Engineer: The target is a PemK/MazF family toxin from a type II toxin-antitoxin system of Mammaliicoccus, possibly just one domain of it.

Its sequence: MDLVNTPRDLINKIVYASFPYFDLKTNKKGYKLRPVLIIGAEKDCFECDLTMLPISTVSNKVNLHPIYDVNIGLLECPSLHSIYKEICYVRTHKQSTVYSKDIVTSKKFDDLSITYQEKLEEIKFKVSEFNKTLF

The starting antibody Fv: VH: QVHLVQSGAEVKKPGASVKVSCKASGYTFTKGDIHWVRQAPGQRLEWMGWIFPGDGETRYSQKFQDRVTITRDTSASTAYMELSSLRSEDTAVYYCALEPNEDDTLFLTIWGQGTMVTVSS VL: DIVMTQSPDSLAVSLGERATINCKSSQNIGELGSSLNNLAWYQQKPGQPPKLLFYWASQQASGVPDRFSGSGSGTDFTLTISSLQAEDVAVYYCHQGRSYPWTFGGGTKVEIK

Where is the site?

Analyst: It spans strand residues such as Tyr16, Leu33 and Arg34, and loops around His81 and from Ser100 to Lys108. Unprefixed residues are the target's; H: and L: mark the antibody's heavy and light chains, each numbered sequentially. All structures and outcomes here are computed, not measured.

Engineer: Take H:Asp104Gly/L:Leu32Asn. The aspartate, in CDR-H3, grazes Lys32 and Leu33; the leucine, in CDR-L1, rests against Phe46 and Thr105.

Analyst: Predicted affinity increases, making this the working design. The glycine makes little contact, while L:Asn32 lies against Lys101 and hydrogen-bonds to Thr105 and the Ile103 backbone. An amide probably suits this loop's polar groups, though either swap could be responsible.

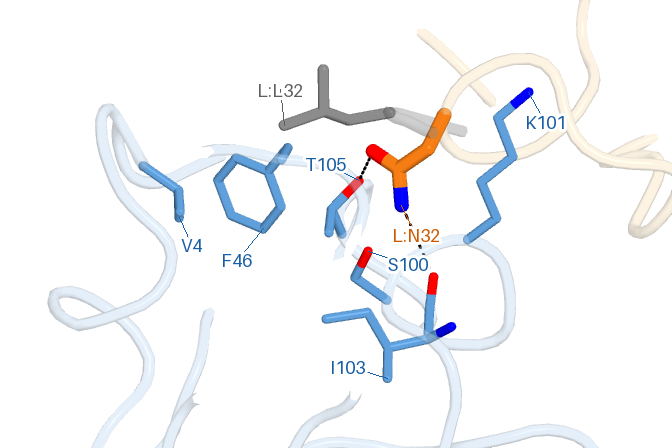
L:Leu32Asn near Phe46, Lys101, Ile103 and Thr105, with the old side chain gray, the new one orange and target residues blue. Dashes in these pictures mark polar contacts in a single prediction; only those that persist from model to model count as bonds in the text.

Engineer: What about H:Lys31Trp/H:Gly104Met/L:Trp56Leu? The CDR-H1 lysine leans on Tyr84, the glycine brushes Tyr16 and Leu33, and the CDR-L2 tryptophan covers Leu33 and Val104.

Analyst: Predicted affinity decreases sharply, and the complex is too uncertain to read contacts from. Added heavy-chain bulk or poorer coverage of that hydrophobic pair might contribute.

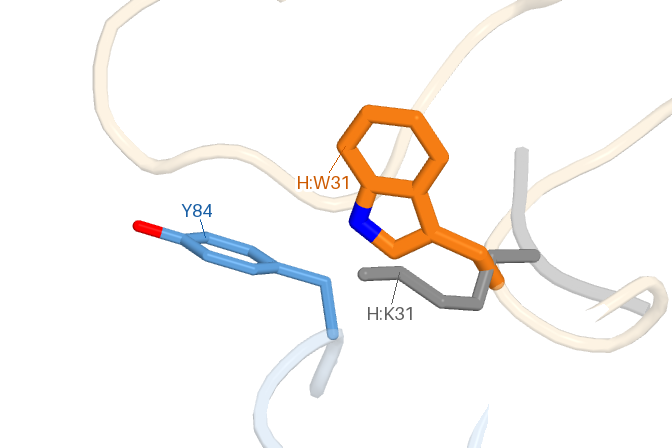
H:Lys31Trp beside Tyr84.

Engineer: And H:Asn101Ser/H:Leu106Phe, both in CDR-H3? The asparagine's backbone hydrogen-bonds to Tyr16, and it also bonds to the His81 backbone. The leucine sits against Val104 and Lys107.

Analyst: The pair is predicted to be neutral, so the working design stays. Serine keeps both bonds; phenylalanine meets Tyr16 and Lys107, bonding to the latter through its backbone. Preserving one polar and one hydrophobic role may explain the tolerance.

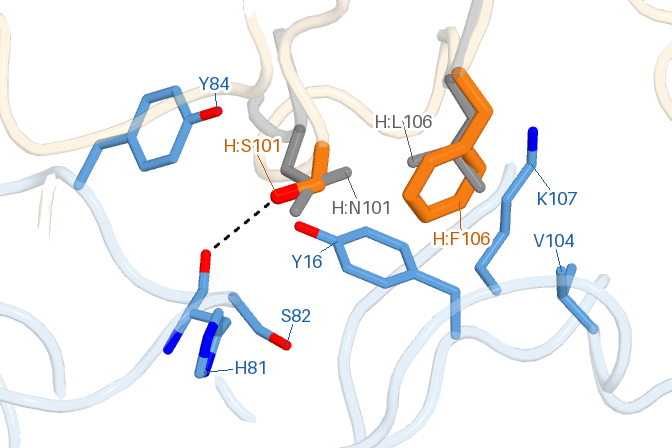
H:Asn101Ser/H:Leu106Phe among Tyr16, His81, Val104 and Lys107.

Engineer: How does H:Asp55Thr/H:Thr105Leu/L:Gln60Arg fare? The CDR-H2 aspartate just reaches His81; the others, in CDR-H3 and CDR-L2, have no lasting target contact.

Analyst: It is predicted to improve binding and becomes the working design. H:Thr55 only skims Ser79, and the other two still make no stable contact, so the contacts don't explain the gain.

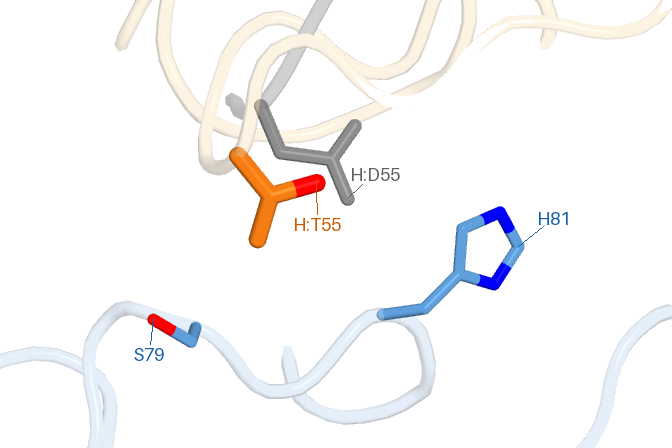
H:Asp55Thr near Ser79 and His81.

Engineer: Consider L:Asn38Asp/L:Gly97Arg. The CDR-L1 asparagine hydrogen-bonds to Ser106, and the CDR-L3 glycine lightly touches Ser106 and Lys107.

Analyst: This variant is predicted to be deleterious. L:Asp38 keeps the bond, L:Arg97 bonds to the Ser106 backbone, and Lys107 gains a salt bridge with H:Asp33. But H:Leu106 loses its bond to Lys107, and L:Asn32 its bonds to the Ser100 and Ile103 backbones. The arginine's bulk may displace this loop.

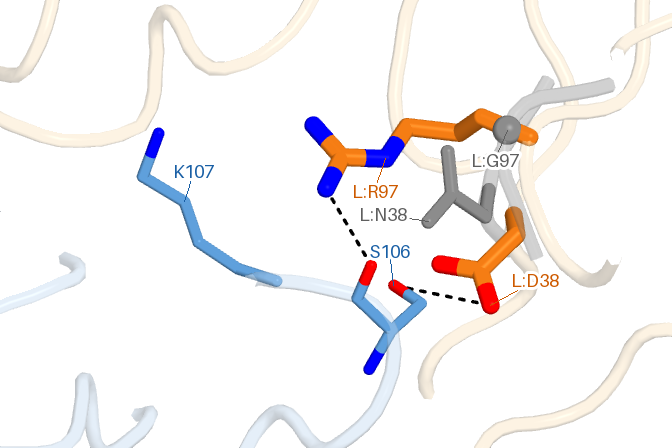
L:Asn38Asp/L:Gly97Arg beside Ser106 and Lys107.

Engineer: What of H:Gly54Ala/H:Arg59His/H:Glu99Leu? In CDR-H2, the glycine has no regular contact and the arginine forms a salt bridge with Asp2. The CDR-H3 glutamate forms one with Lys107.

Analyst: Predicted affinity increases, and all three swaps join the working design. Both bridges vanish: H:Ala54 grazes Pro78, H:His59 grazes Met1, and H:Leu99 has no consistent partner. Lys107 now hydrogen-bonds to L:Asn38 and the L:Gly97 backbone, and L:Arg98 settles against Ser106. Releasing the lysine may let the light chain fit more closely.

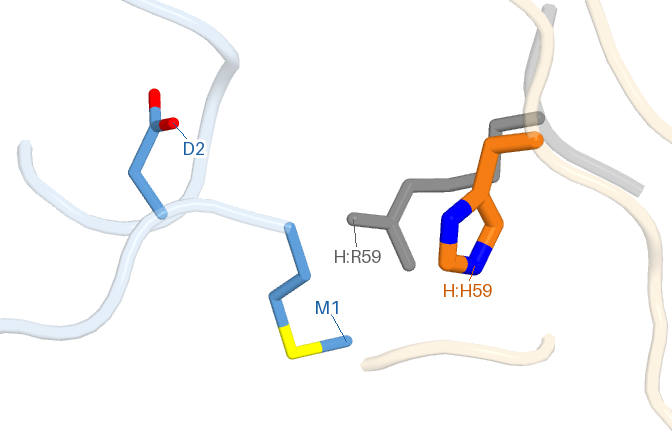
H:Arg59His near Met1 and Asp2.

Engineer: Now H:Asp103Tyr/L:Asn32Ile/L:Asn38Thr. The aspartate pairs with Arg34 and hydrogen-bonds to Tyr84 and, through its backbone, Tyr16. L:Asn32 bonds to the Ser100 and Ile103 backbones, L:Asn38 to Ser106 and Lys107.

Analyst: Together they are predicted to impair binding severely, and no reliable arrangement emerges. Disturbing three polar anchors at once is a plausible cause.

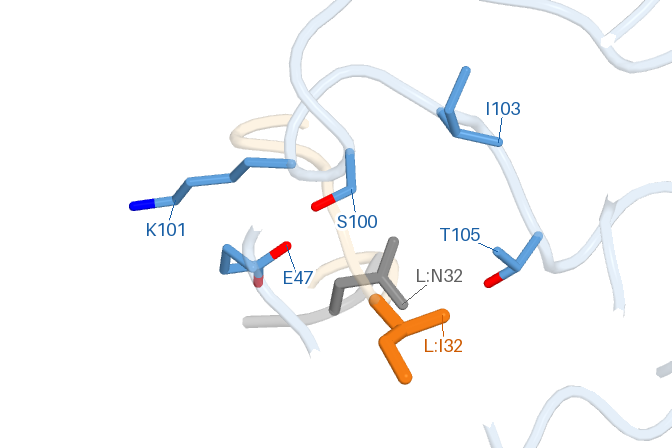
L:Asn32Ile near Ser100, Lys101 and Ile103.

Engineer: And H:Asp33Leu/H:Phe107Asn/L:Tyr100His? The CDR-H1 aspartate hydrogen-bonds to His81, the CDR-H3 phenylalanine brushes Lys107, and the CDR-L3 tyrosine rests on Met1.

Analyst: Predicted affinity drops steeply. H:Leu33 touches His81 but cannot bond to it, and the other two lose contact. H:Asn101 also lets go of Tyr16 and His81, suggesting that the polar network around the histidine matters.

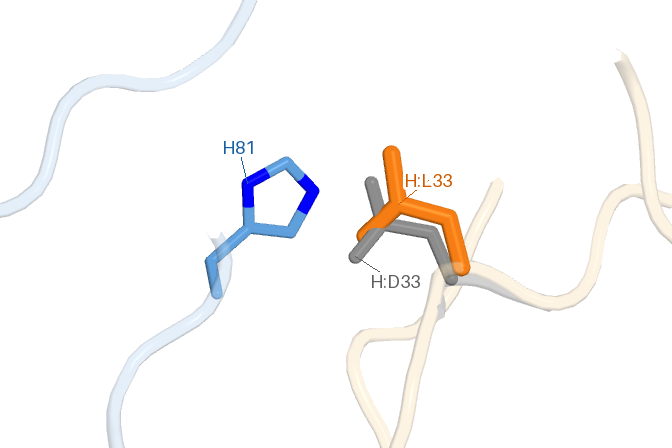
H:Asp33Leu beside His81.

Engineer: What happens with H:Ala54Glu/H:Gly104Asp/L:Tyr100Arg? The alanine grazes Pro78, the glycine skims Tyr16 and Leu33, and the tyrosine contacts Met1.

Analyst: The combination is predicted to be strongly deleterious. H:Glu54 lies against Pro78 and the restored H:Asp104 bonds to the Leu33 backbone, but L:Arg100 leaves Met1, H:Phe52 leaves Ser79, and H:Asn101 loses its bonds to Tyr16 and His81. Glycine may permit a better CDR-H3 shape.

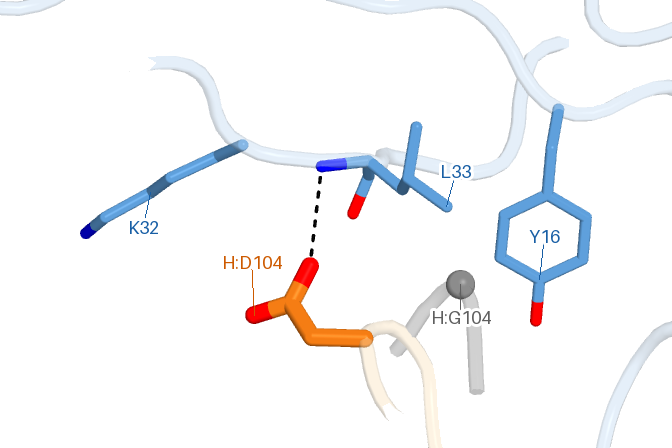
H:Gly104Asp near Tyr16, Lys32 and Leu33.

Engineer: Take H:Glu57Trp/H:Glu102Phe/L:Ser34Ile. H:Glu57, in CDR-H2, forms a salt bridge with Lys108, H:Glu102 lies along Tyr84, and the serine just touches Lys101.

Analyst: A large decrease in affinity is predicted. The tryptophan finds no steady partner, the phenylalanine scarcely reaches Tyr84, and the isoleucine remains marginal. L:Gly97 also loses its Lys107 bond. These hydrophobic groups seem to give up charge pairing without gaining packing.

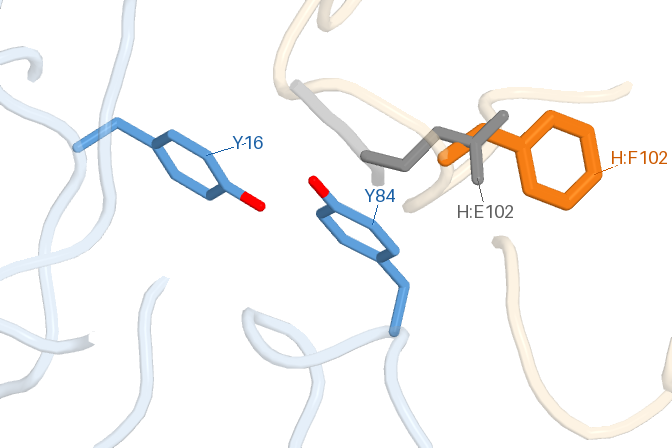
H:Glu102Phe near Tyr16 and Tyr84.

Engineer: How about H:Trp50Gln/H:Asn101Thr/L:Asn32Arg? The CDR-H2 tryptophan presses on Lys108, H:Asn101 bonds to Tyr16 and His81, and L:Asn32 to the Ser100 and Ile103 backbones.

Analyst: It is predicted to impair binding. The glutamine loses Lys108, while the threonine keeps Tyr16 and bonds to His81's backbone instead. The arginine gains a Glu47 salt bridge and a Thr105 bond but drops Ile103, and H:Asp103 loses its Arg34 bridge. The losses apparently outweigh the additions.

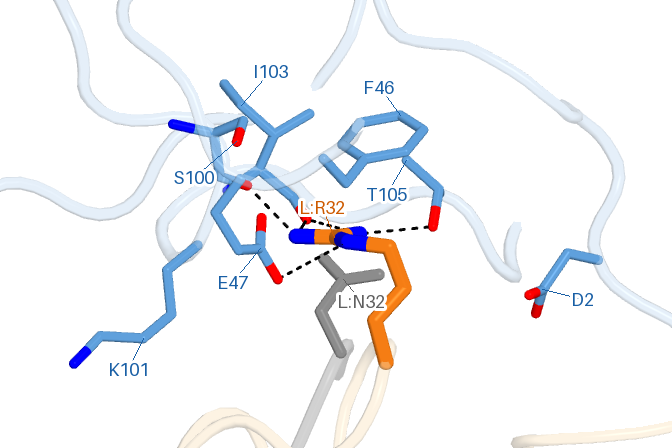
L:Asn32Arg among Phe46, Glu47, Ser100, Ile103 and Thr105.

Engineer: And H:Asp33Ser/H:Gly104Asn/L:Leu36Phe? The aspartate bonds to His81, the glycine brushes Tyr16 and Leu33, and the CDR-L1 leucine sits on Leu33.

Analyst: Predicted affinity decreases. The phenylalanine spreads across Ser18, Tyr31 and Leu33, and the asparagine only skims Leu33. The serine loses His81, and the bond from L:Gly97 to Lys107 disappears. As with leucine at H:33, losing the carboxylate may be costly, though H:Glu57 now bonds to His81.

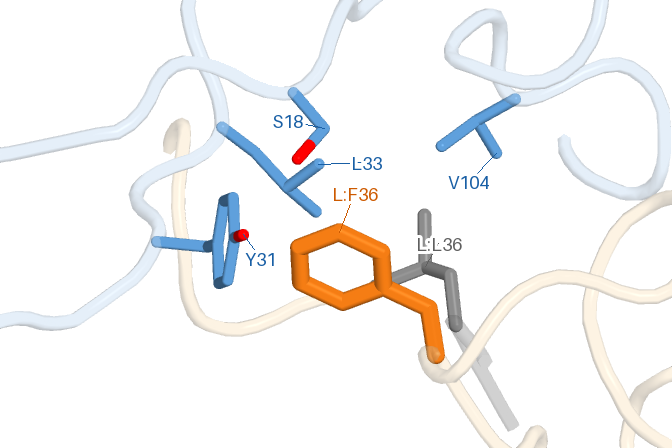
L:Leu36Phe near Ser18, Tyr31 and Leu33.

Engineer: Consider H:Glu102Pro/L:Asn32Tyr/L:Gly33Ala. The glutamate lies on Tyr84, the asparagine bonds to the Ser100 and Ile103 backbones, and the glycine grazes Lys101.

Analyst: Here binding is predicted to be greatly impaired. Proline keeps Tyr84 and alanine gains a backbone bond with Lys101, but tyrosine trades both hydrogen bonds for packing on Phe46 and Lys101. CDR-H3 also loses its links from H:Asn101 to His81 and H:Asp103 to Arg34, perhaps because proline constrains the loop.

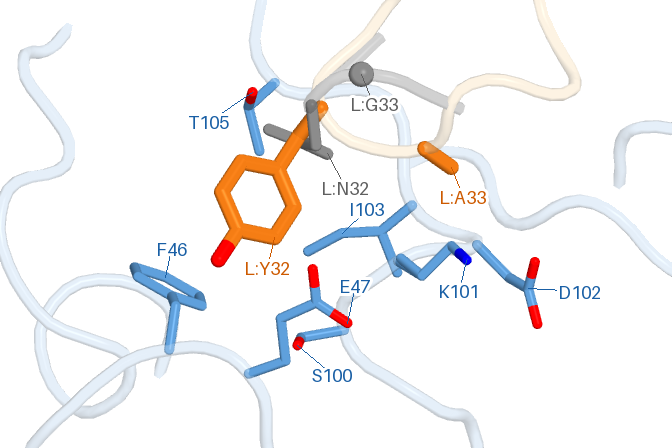
L:Asn32Tyr/L:Gly33Ala near Phe46, Ser100, Lys101 and Ile103.

Engineer: What about H:Phe52Asn/H:Glu102Ile/H:Leu106Asp? The CDR-H2 phenylalanine covers Ser79 and His81, the glutamate meets Tyr84, and the leucine nestles against Tyr16 and Lys107, bonding to the lysine through its backbone.

Analyst: These are predicted to be highly deleterious, with no trustworthy placement on the target. Making two hydrophobic contacts polar may be responsible; a charge at H:106 departs much further from leucine than the tolerated phenylalanine does.

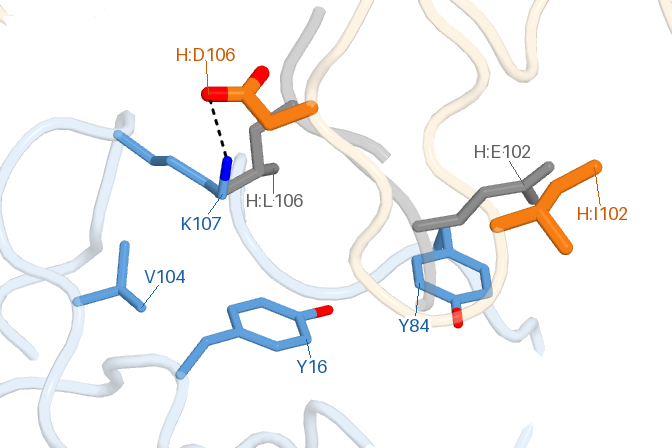
H:Glu102Ile/H:Leu106Asp near Tyr16, Tyr84 and Lys107.

Engineer: And H:Phe52Leu/H:Glu57Val/L:Arg98Ile? The phenylalanine contacts Ser79 and His81, the glutamate pairs with Lys108, and the CDR-L3 arginine rests on Ser106.

Analyst: Affinity is predicted to decrease. The leucine keeps His81 and trades Ser79 for Lys108, and the isoleucine retains Ser106. Valine, like tryptophan before it, forfeits the salt bridge, a likely contributor.

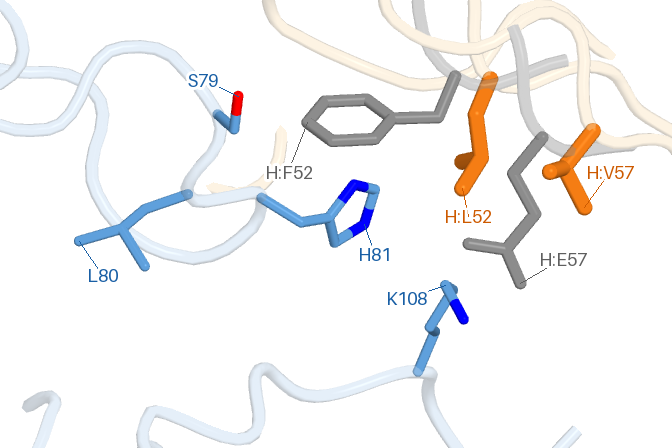
H:Phe52Leu/H:Glu57Val near Ser79, His81 and Lys108.

Engineer: Which design comes out best?

Analyst: The working design, carrying H:Gly54Ala/H:Asp55Thr/H:Arg59His/H:Glu99Leu/H:Asp104Gly/H:Thr105Leu/L:Leu32Asn/L:Gln60Arg. Its predicted affinity is far above the start's, and its interface is modelled with confidence.

Its sequence: VH: QVHLVQSGAEVKKPGASVKVSCKASGYTFTKGDIHWVRQAPGQRLEWMGWIFPATGETHYSQKFQDRVTITRDTSASTAYMELSSLRSEDTAVYYCALLPNEDGLLFLTIWGQGTMVTVSS VL: DIVMTQSPDSLAVSLGERATINCKSSQNIGENGSSLNNLAWYQQKPGQPPKLLFYWASQRASGVPDRFSGSGSGTDFTLTISSLQAEDVAVYYCHQGRSYPWTFGGGTKVEIK

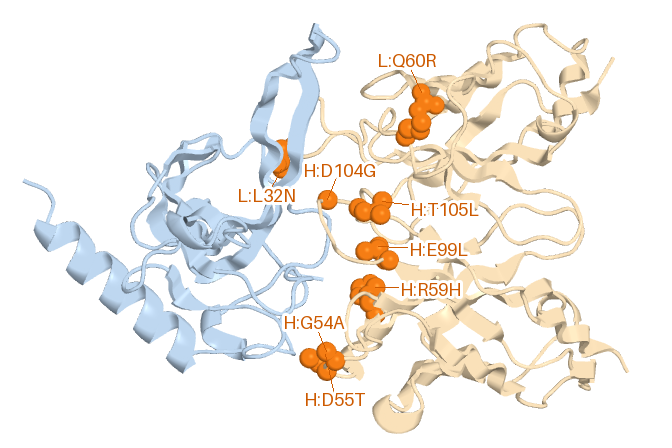
The whole final complex, target pale blue and binder pale orange, with side chains that differ from the start as orange spheres.

Engineer: So what does this target want from a binder?

Analyst: Since swaps come in groups, individual preferences are inferences. The predictions favor acids at H:33 for His81, H:57 for Lys108 and H:103 for Arg34, with a small hydrogen-bonding residue at H:101 and glycine at H:104. On the light chain, they favor asparagine at L:32 and L:38 and glycine at L:97, bonding to the loop from Ser100 to Lys107.

Hydrophobic packing complements these: H:Trp50 on Lys108, H:Phe52 on His81, leucine or phenylalanine at H:106 on Tyr16, L:Trp56 on Leu33 and Val104, and L:Tyr100 on Met1.

The predictions disfavor hydrophobic replacements for the polar anchors or H:Glu102, bulk at L:32 or L:97, and polar replacements for the packing residues. Nor is a salt bridge automatically beneficial: the best design gives up two, while variants that gain one can lose predicted affinity as other bonds break.